Interviewer: How does a binder grip a surface where lysines and arginines lie among aromatic and aliphatic side chains, when covering a charge means stripping away its water? That is the problem posed by this ATP-cone domain-containing protein from Bacteria candidate phyla.

The target sequence is MTHVVKASGAIQNYSAEKHRRSIQRSLYAVHVKAAVAHEITDKILHACHSWRENKAEVTTLDLKTFTIKQLTHYDKDAAMVYKKHKDIW

The starting nanobody is QVQLVETGGGLVQPGGSLKLSCAASGSTISNYIMGWYRQAPGKQRELVATMSTSGLTISEDSVKGRFTISRDNAKNTVYLQMNSLKPEDTAVYYCNADDPDLGGPDYWGQGTQVTVSS

Folding the sequences together gives this model.
């Protein structure tokens, strides 16, 4: 079970559901259609699983940086939204 | 900490309307990304509409133009106005309060059933 360490020092369990919601909101914000947004999000979550599977902990910044990098591969505008507009996600 | 209670679901004919309410307690809804999600039998819970902490709204394409998310900060309540309802909208609708910081907890209501049937 991967834990997420927030800047405050608080520790939470990684939630794939919460991570999915954050990615989908950014894709919807740039008008990616639902079917495509679902596919992109699934691919990013799969990559995230591989990236974190041997890690006990990741920081919120690590997770955000990884997610931005993945989104950039699929939709640069969504990646920018994810990077700059935290309250959308 | 945050408790969410959905009301307003029910049985309605195609083309009809419903307005869902999500009353929040324990914290102020403007601190969260508020959202409506739905889950039909045998399907994954899917995003319907969200409202950012600053009031920007995002909707899934299949409901755009038909569903509107809104909030009343004074009543600490979020709404989903659903118009032109279709059988495909049949689902349990859930309210969500999502901490905008990744890794934080999120809060869910118990859900309210919406059934669209002739």
């Amino acid at each position: 079970m991967t834990h997420v360490v927030k800047a405050s020092g608080a520790i939470q369990n990684y939630s794939a559901e919460k991570h999915r919601r954050s990615i989908q909101r950014s894709l919807y914000a740039v008008h990616v259609k639902a079917a495509v947004a679902h596919e992109i999000t699934d691919k990013i979550l799969h990559a995230c699983h591989s990236w974190r599977e041997n890690k006990a902990e990741v920081t919120t910044l690590d997770l955000k940086t990884f997610t931005i990098k993945q989104l950039t591969h699929y939709d640069k505008d969504a990646a920018m939204v994810y990077k700059k507009h935290k309250d959308i996600w | 900490q945050v408790q969410l209670v959905e009301t307003g679901g029910g049985l309605v004919q195609p083309g009809g309307s419903l307005k869902l309410s999500c009353a929040a307690s324990g914290s102020t809804i403007s601190n969260y990304i508020m959202g409506w999600y739905r889950q039909a039998p045998g399907k994954q819970r899917e995003l319907v509409a969200t409202m950012s902490t600053s009031g920007l709204t995002i909707s899934e394409d299949s409901v755009k133009g038909r569903f509107t998310i809104s909030r009343d900060n004074a009543k600490n309540t979020v709404y989903l106005q659903m118009n032109s309802l279709k059988p495909e909208d049949t689902a349990v609708y859930y309210c969500n309060a999502d901490d905008p910081d990744l890794g934080g907890p999120d809060y869910w209501g118990q859900g309210t059933q919406v059934t669209v049937s002739s």

Designer: All structures and binding outcomes here come from computer prediction, not measurement. Residues are numbered sequentially along each chain, without an antibody scheme. Each design is compared with the parent sequence, the best so far. Initially that is the starting nanobody, which has no reliably predicted position on the target.

Interviewer: What does P100D do in CDR3?

Designer: Computed binding goes up sharply. The nanobody now docks, with D100 forming a salt bridge to target R25 and a hydrogen bond to target H85. Both the added charge and release from proline's rigid ring may help. This becomes the parent sequence.

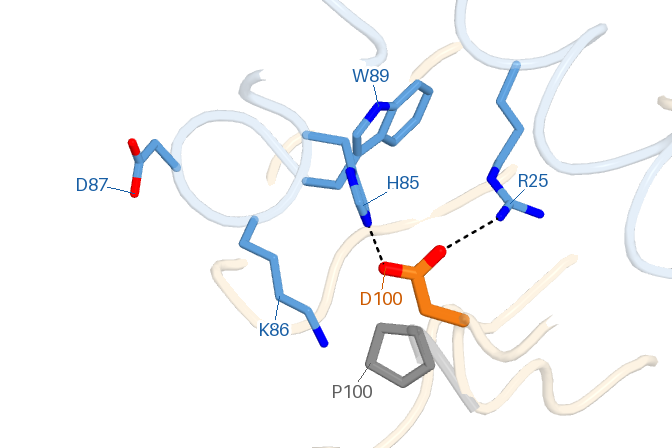
P100D beside target R25 and H85, with the old side chain gray, the new one orange and target residues blue. Throughout, dashed lines are the polar contacts of just the one model drawn; the text counts only contacts that most of the models share.

Interviewer: And D98M/D100G, in the same loop?

Designer: The pair is computed to be unfavorable. D98 bridges target R21 and R25, whereas methionine only rests against target K18 and R21. Glycine gives up D100's polar contacts and just grazes target W89. New CDR2 contacts with target D87 apparently cannot compensate, though the loss cannot be assigned to either replacement alone.

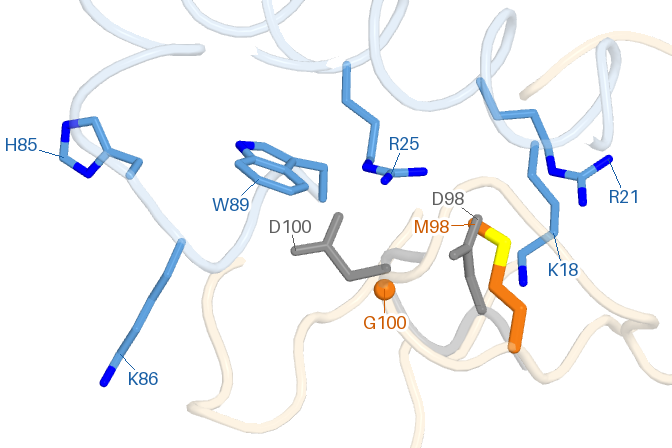
D98M/D100G with target K18, R21, R25 and W89.

Interviewer: What about G104L, further along CDR3?

Designer: Computed binding drops steeply. G104 makes a backbone-to-backbone hydrogen bond with target N13, and with leucine no dependable complex emerges. The loop may need glycine's compactness or its unusual backbone angles here.

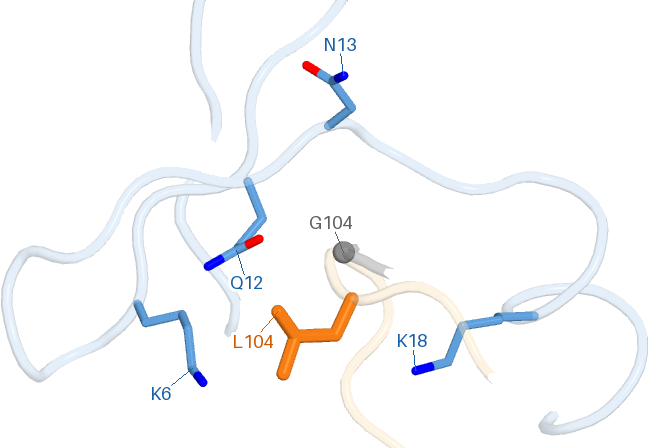
G104L near target Q12, N13 and K18.

Interviewer: How does S52I fare in CDR2?

Designer: Computed binding is essentially unchanged. Serine lies against target W89, while isoleucine finds no lasting partner, so that contact seems dispensable. The parent sequence stays.

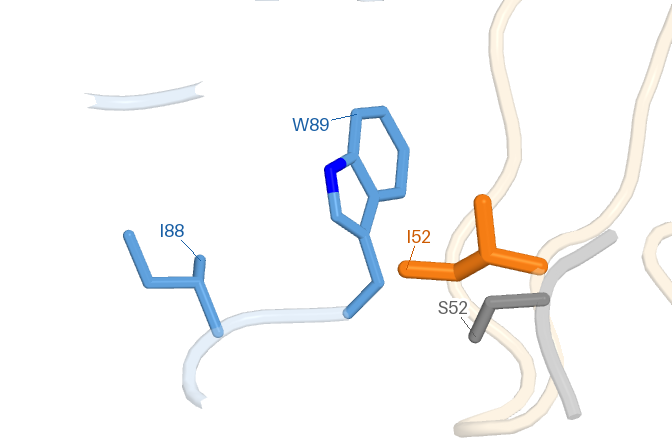
S52I near target I88 and W89.

Interviewer: What happens with D101I/P105A in CDR3?

Designer: Together they are computed to be strongly unfavorable. In the parent sequence, D101 forms a salt bridge with target K6, and the backbone of P105 hydrogen-bonds to target K18. Afterwards the nanobody has no reliable placement. Lost charge, a looser loop or both could be responsible.

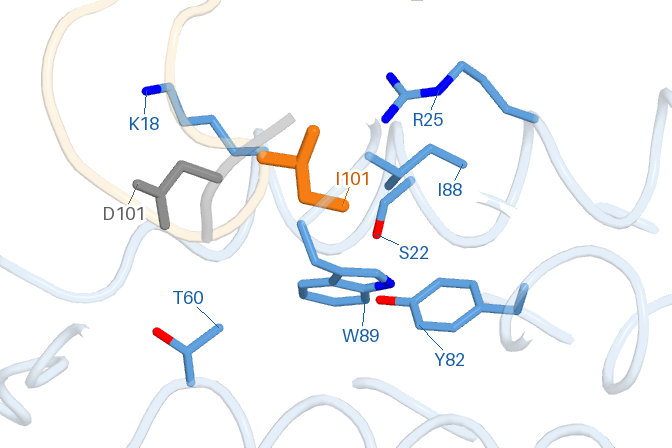
D101I with target K18, S22 and R25.

Interviewer: And G103L, also in CDR3?

Designer: Computed binding goes down. Leucine keeps glycine's backbone hydrogen bond to target K18 and adds packing against target V4, K6 and Q12, but binder D101 stops packing on K6. The bulky side chain may be crowding its neighbors.

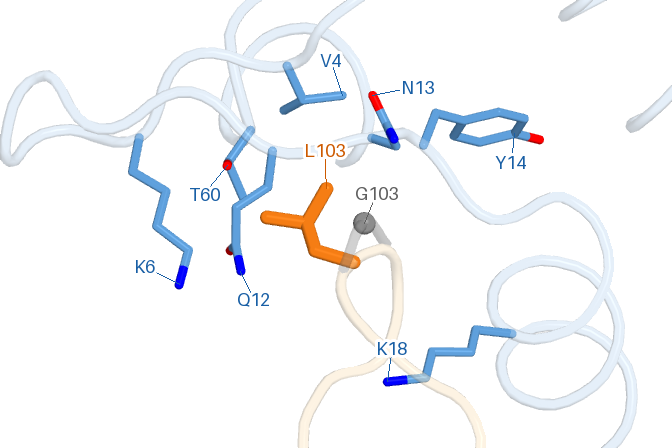
G103L among target V4, K6, Q12 and K18.

Interviewer: What does P105V do?

Designer: It is computed to be unfavorable. The backbone hydrogen bond to target K18 survives, and binder L56 gains contact with target W89, so the contacts do not explain the decline. Proline may help hold the loop's shape.

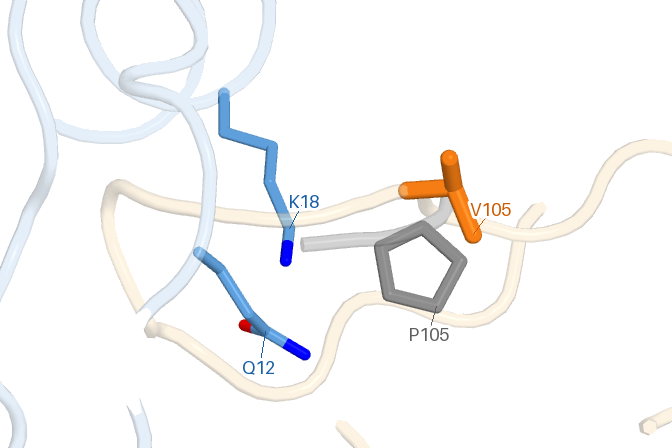
P105V beside target Q12 and K18.

Interviewer: What about I58E in CDR2?

Designer: Computed binding falls. Isoleucine sits against target Y28, A29 and W89, and glutamate retains only W89. This largely nonpolar patch probably suits a hydrocarbon better than a carboxylate, which is costly to take out of water.

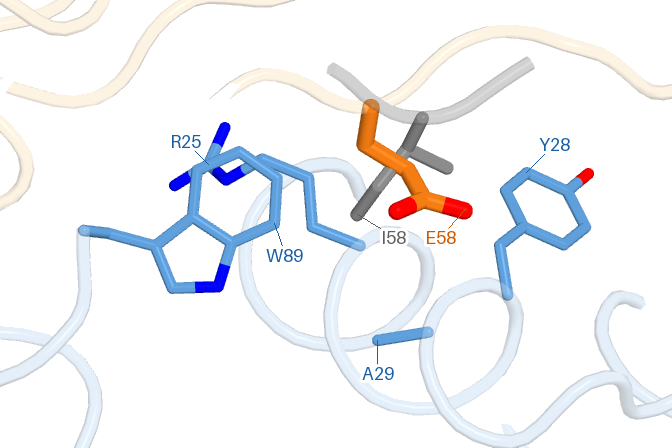
I58E with target Y28, A29 and W89.

Interviewer: How does G103Q compare?

Designer: Computed binding goes down a long way. Glutamine reaches target V4, Y14, S15 and L63 and hydrogen-bonds to the S15 backbone, but the backbone bond to target K18 disappears. Accommodating its length seems to displace the loop.

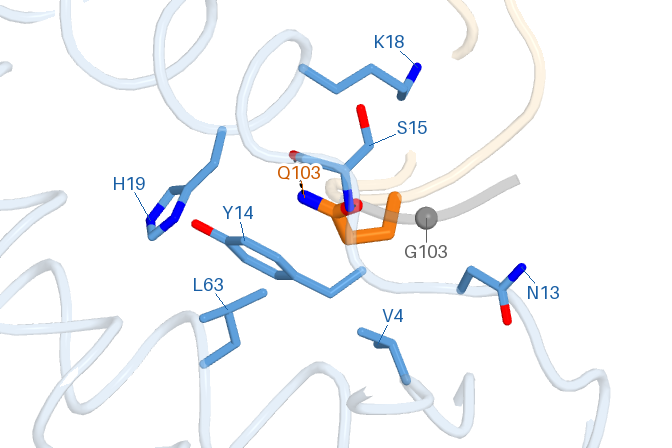
G103Q among target V4, Y14, S15, K18 and L63.

Interviewer: And G103A?

Designer: That replacement is computed to be favorable. Alanine preserves the backbone bond to target K18 while its methyl group meets target V4 and Q12. Binder D100 also gains a backbone hydrogen bond to target K64. A methyl plausibly fills the available space without crowding it. The parent sequence now carries P100D/G103A.

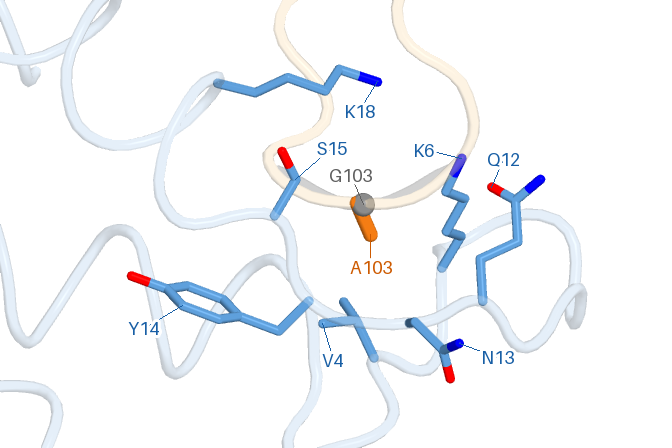
G103A beside target V4, Q12 and K18.

Interviewer: What follows from D99E in CDR3?

Designer: Computed binding goes down. Aspartate pairs with target K18, while glutamate merely brushes target Q12. Binder D100 loses its links to target R25 and K64, and framework E46 its hydrogen bond to target H38. The charge is the same, so the extra length probably disturbs the fit.

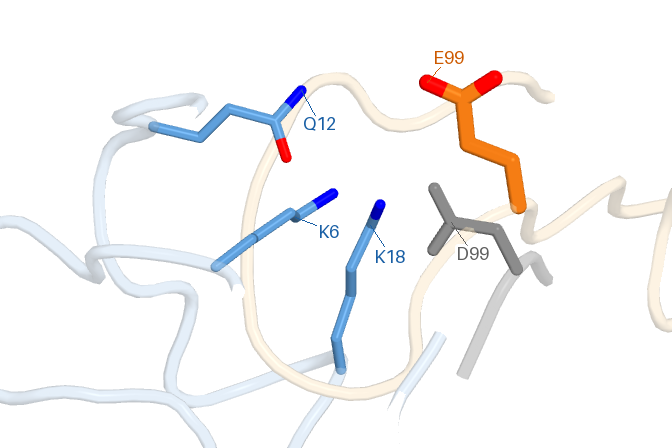
D99E near target K6, Q12 and K18.

Interviewer: What does D98W do?

Designer: It is computed to be highly unfavorable. Tryptophan lies against target K18, S22 and R25, but the salt bridges to R21 and R25 are gone, as is binder D100's backbone bond to target K64. Aromatic packing appears a poor substitute for a carboxylate between arginines.

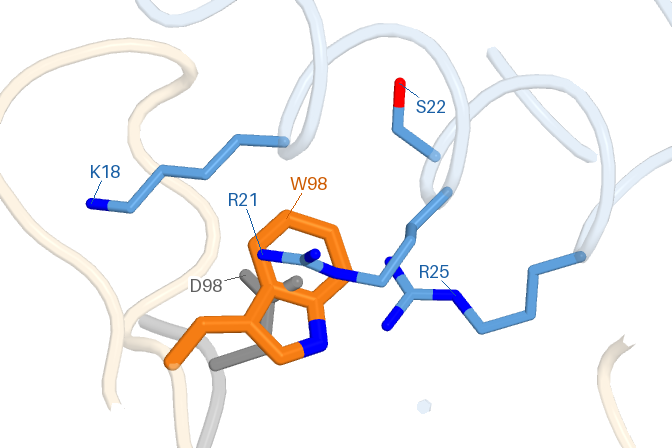
D98W with target K18, R21, S22 and R25.

Interviewer: And A103I?

Designer: Computed binding falls sharply. Isoleucine adds contact with target K6, and its backbone bond switches from target K18 to Q12. Its neighbors, binder L102 and G104, lose their backbone pairing with target S15 and N13. As with leucine and glutamine, the side chain seems too large for this spot.

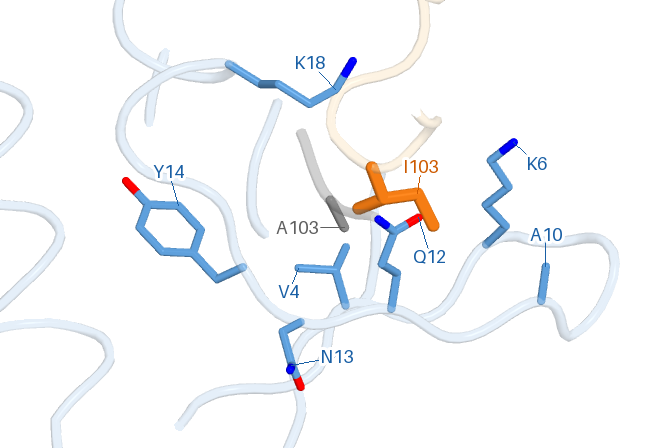
A103I among target V4, K6, Q12 and K18.

Interviewer: What about T50E/D99W, spanning CDR2 and CDR3?

Designer: This design is computed to be very unfavorable. Threonine's packing on target R25 becomes a salt bridge with glutamate, which also reaches target W89. Tryptophan, however, hardly meets target K18, D99's former partner. Binder D100 trades R25 for target K6, and binder I58 leaves target A29. The interface rearranges, and neither replacement can be blamed separately.

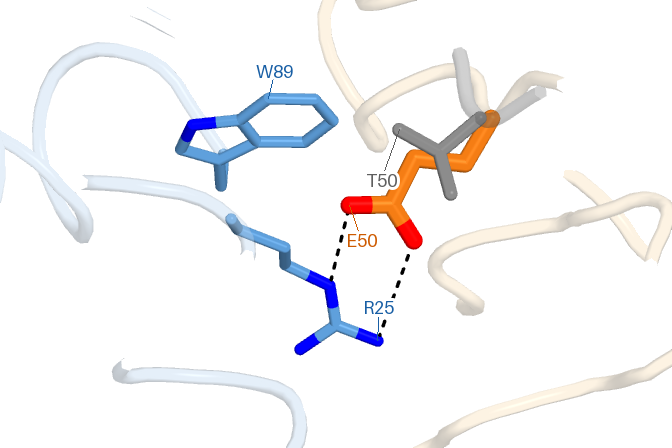
T50E beside target R25 and W89.

Interviewer: How does G104S fare?

Designer: Computed binding goes down steeply. Serine hydrogen-bonds to target K6 and, through its backbone, to target K18, but glycine's pairing with target N13 is lost. Since a small side chain fares badly as well as leucine, the loop's shape probably depends on glycine.

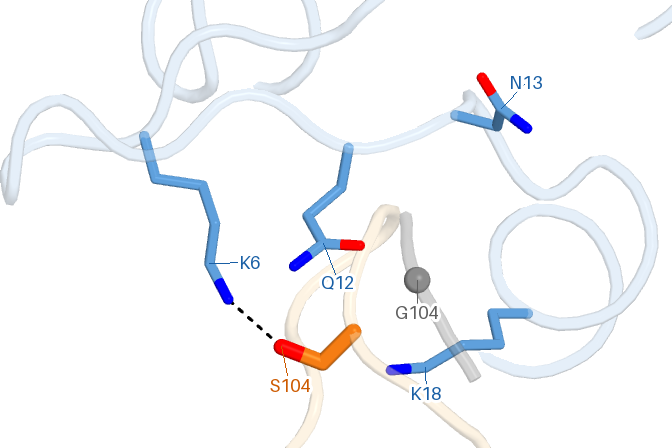
G104S with target K6, N13 and K18.

Interviewer: And T53Q/L102F, in CDR2 and CDR3?

Designer: Computed binding goes up. T53 only skims target W89, and glutamine has no persistent contact. Phenylalanine keeps leucine's backbone pairing with target S15 and its packing on target H19, L63 and K64, then extends to target T60 and Y82. Binder D100's backbone bond to target K64 is lost. Fuller packing by the ring is a plausible explanation, but no design separates the replacements. Both join the parent sequence.

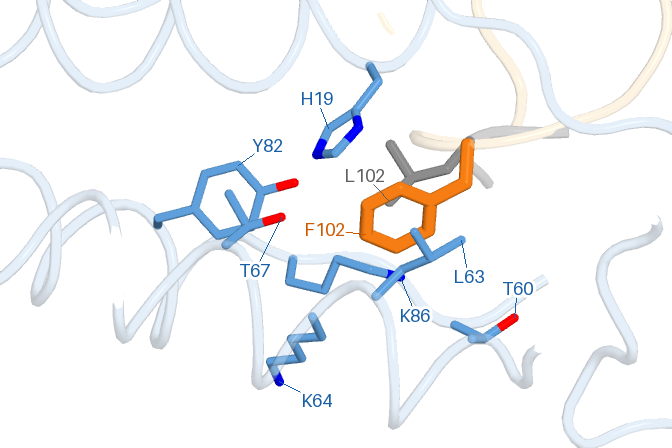
L102F among target H19, T60, L63, K64 and Y82.

Interviewer: What does D98W do in this parent sequence?

Designer: Again it is computed to be strongly unfavorable. Salt bridges to target R21 and R25 give way to packing on those residues and K18. Binder D99 loses its bridge to K18, G104 its pairing with target N13, and framework W108 its contact with R21. New backbone bonds to K18 apparently do not make up for this.

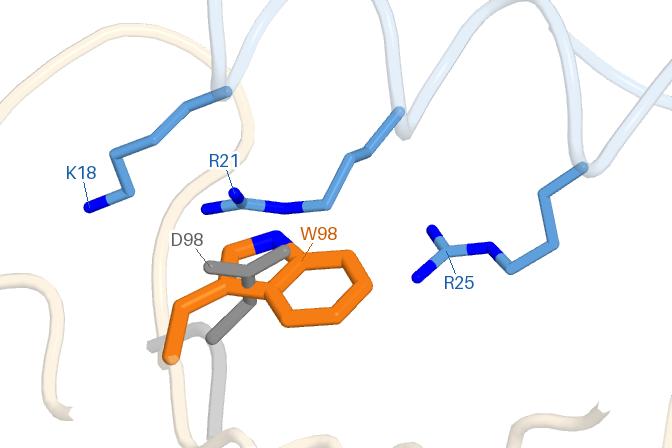
D98W beside target K18, R21 and R25.

Interviewer: What about D101E?

Designer: Computed binding holds about level. In this parent sequence's model, D101 bridges target R25 rather than K6. Glutamate loses that bridge but keeps the backbone pairing with target H19 and packing on target S22, while binder I58 gains contact with target W89. That bridge seems expendable, but the replacement is not retained.

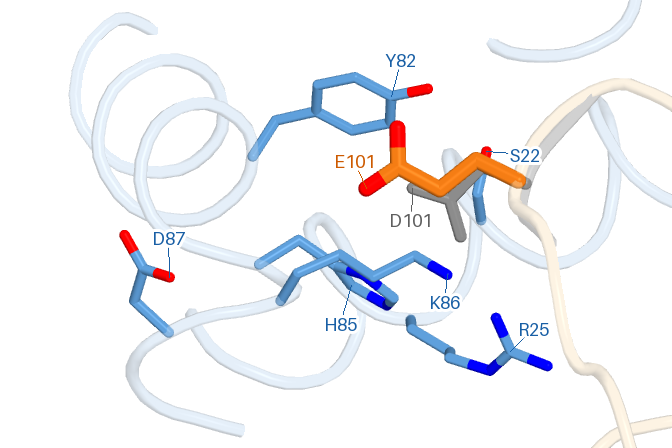
D101E near target S22 and R25.

Interviewer: And D99S?

Designer: Computed binding shows little change. Serine scarcely contacts target K18, but binder D98 takes over that salt bridge, and D100 adds a backbone bond to K18. These may offset the loss of binder G104's pairing with target N13 and W108's contact with target R21. Position 99 seems to tolerate shrinking better than growing. The parent sequence stays.

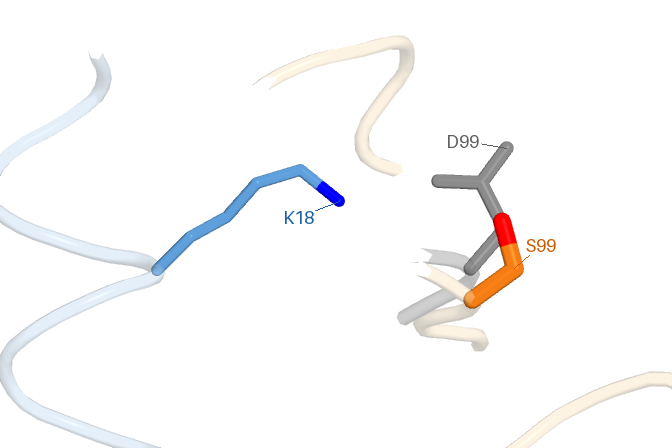
D99S beside target K18.

Interviewer: Which design comes out best overall?

Designer: The one carrying T53Q/P100D/L102F/G103A. Its computed binding is far above the start's, and its interface is predicted with confidence.

Its sequence is QVQLVETGGGLVQPGGSLKLSCAASGSTISNYIMGWYRQAPGKQRELVATMSQSGLTISEDSVKGRFTISRDNAKNTVYLQMNSLKPEDTAVYYCNADDDDFAGPDYWGQGTQVTVSS

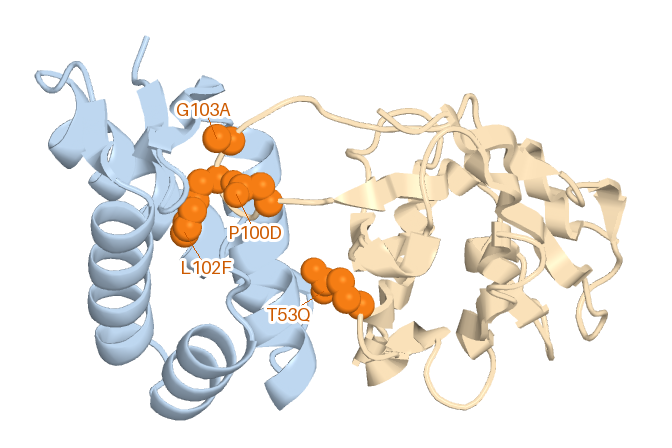
The final complex, with the target pale blue, the binder pale orange and side chains that differ from the start as orange spheres.

Interviewer: What does this target want from a binder?

Designer: The predictions favor an acidic CDR3 against the target's basic residues. Binder D98 should keep its carboxylate for target R21 and R25. Aspartate is also favored at 100, although its partner shifts from target R25 to K6 in the final model. D99 pairs with target K18 and D101 with R25, but these positions accept serine and glutamate, respectively.

The rest of the loop appears to need a close fit, with binder residues 101 to 105 making backbone hydrogen bonds to the target. The models prefer alanine at 103, glycine at 104 and proline at 105. Phenylalanine at 102, favorable alongside T53Q, nestles among target H19, T60, L63, K64 and Y82. In CDR2, nonpolar I58 suits target Y28 and A29, while framework Y37, L47 and W108 supply packing on target R21 and Y28.

The predictions argue against bulky neutral residues at 98, longer side chains at 99, anything beyond a methyl at 103, side chains at 104 and an acid at 58. Added contacts do little for computed binding when they disturb the loop's existing fit.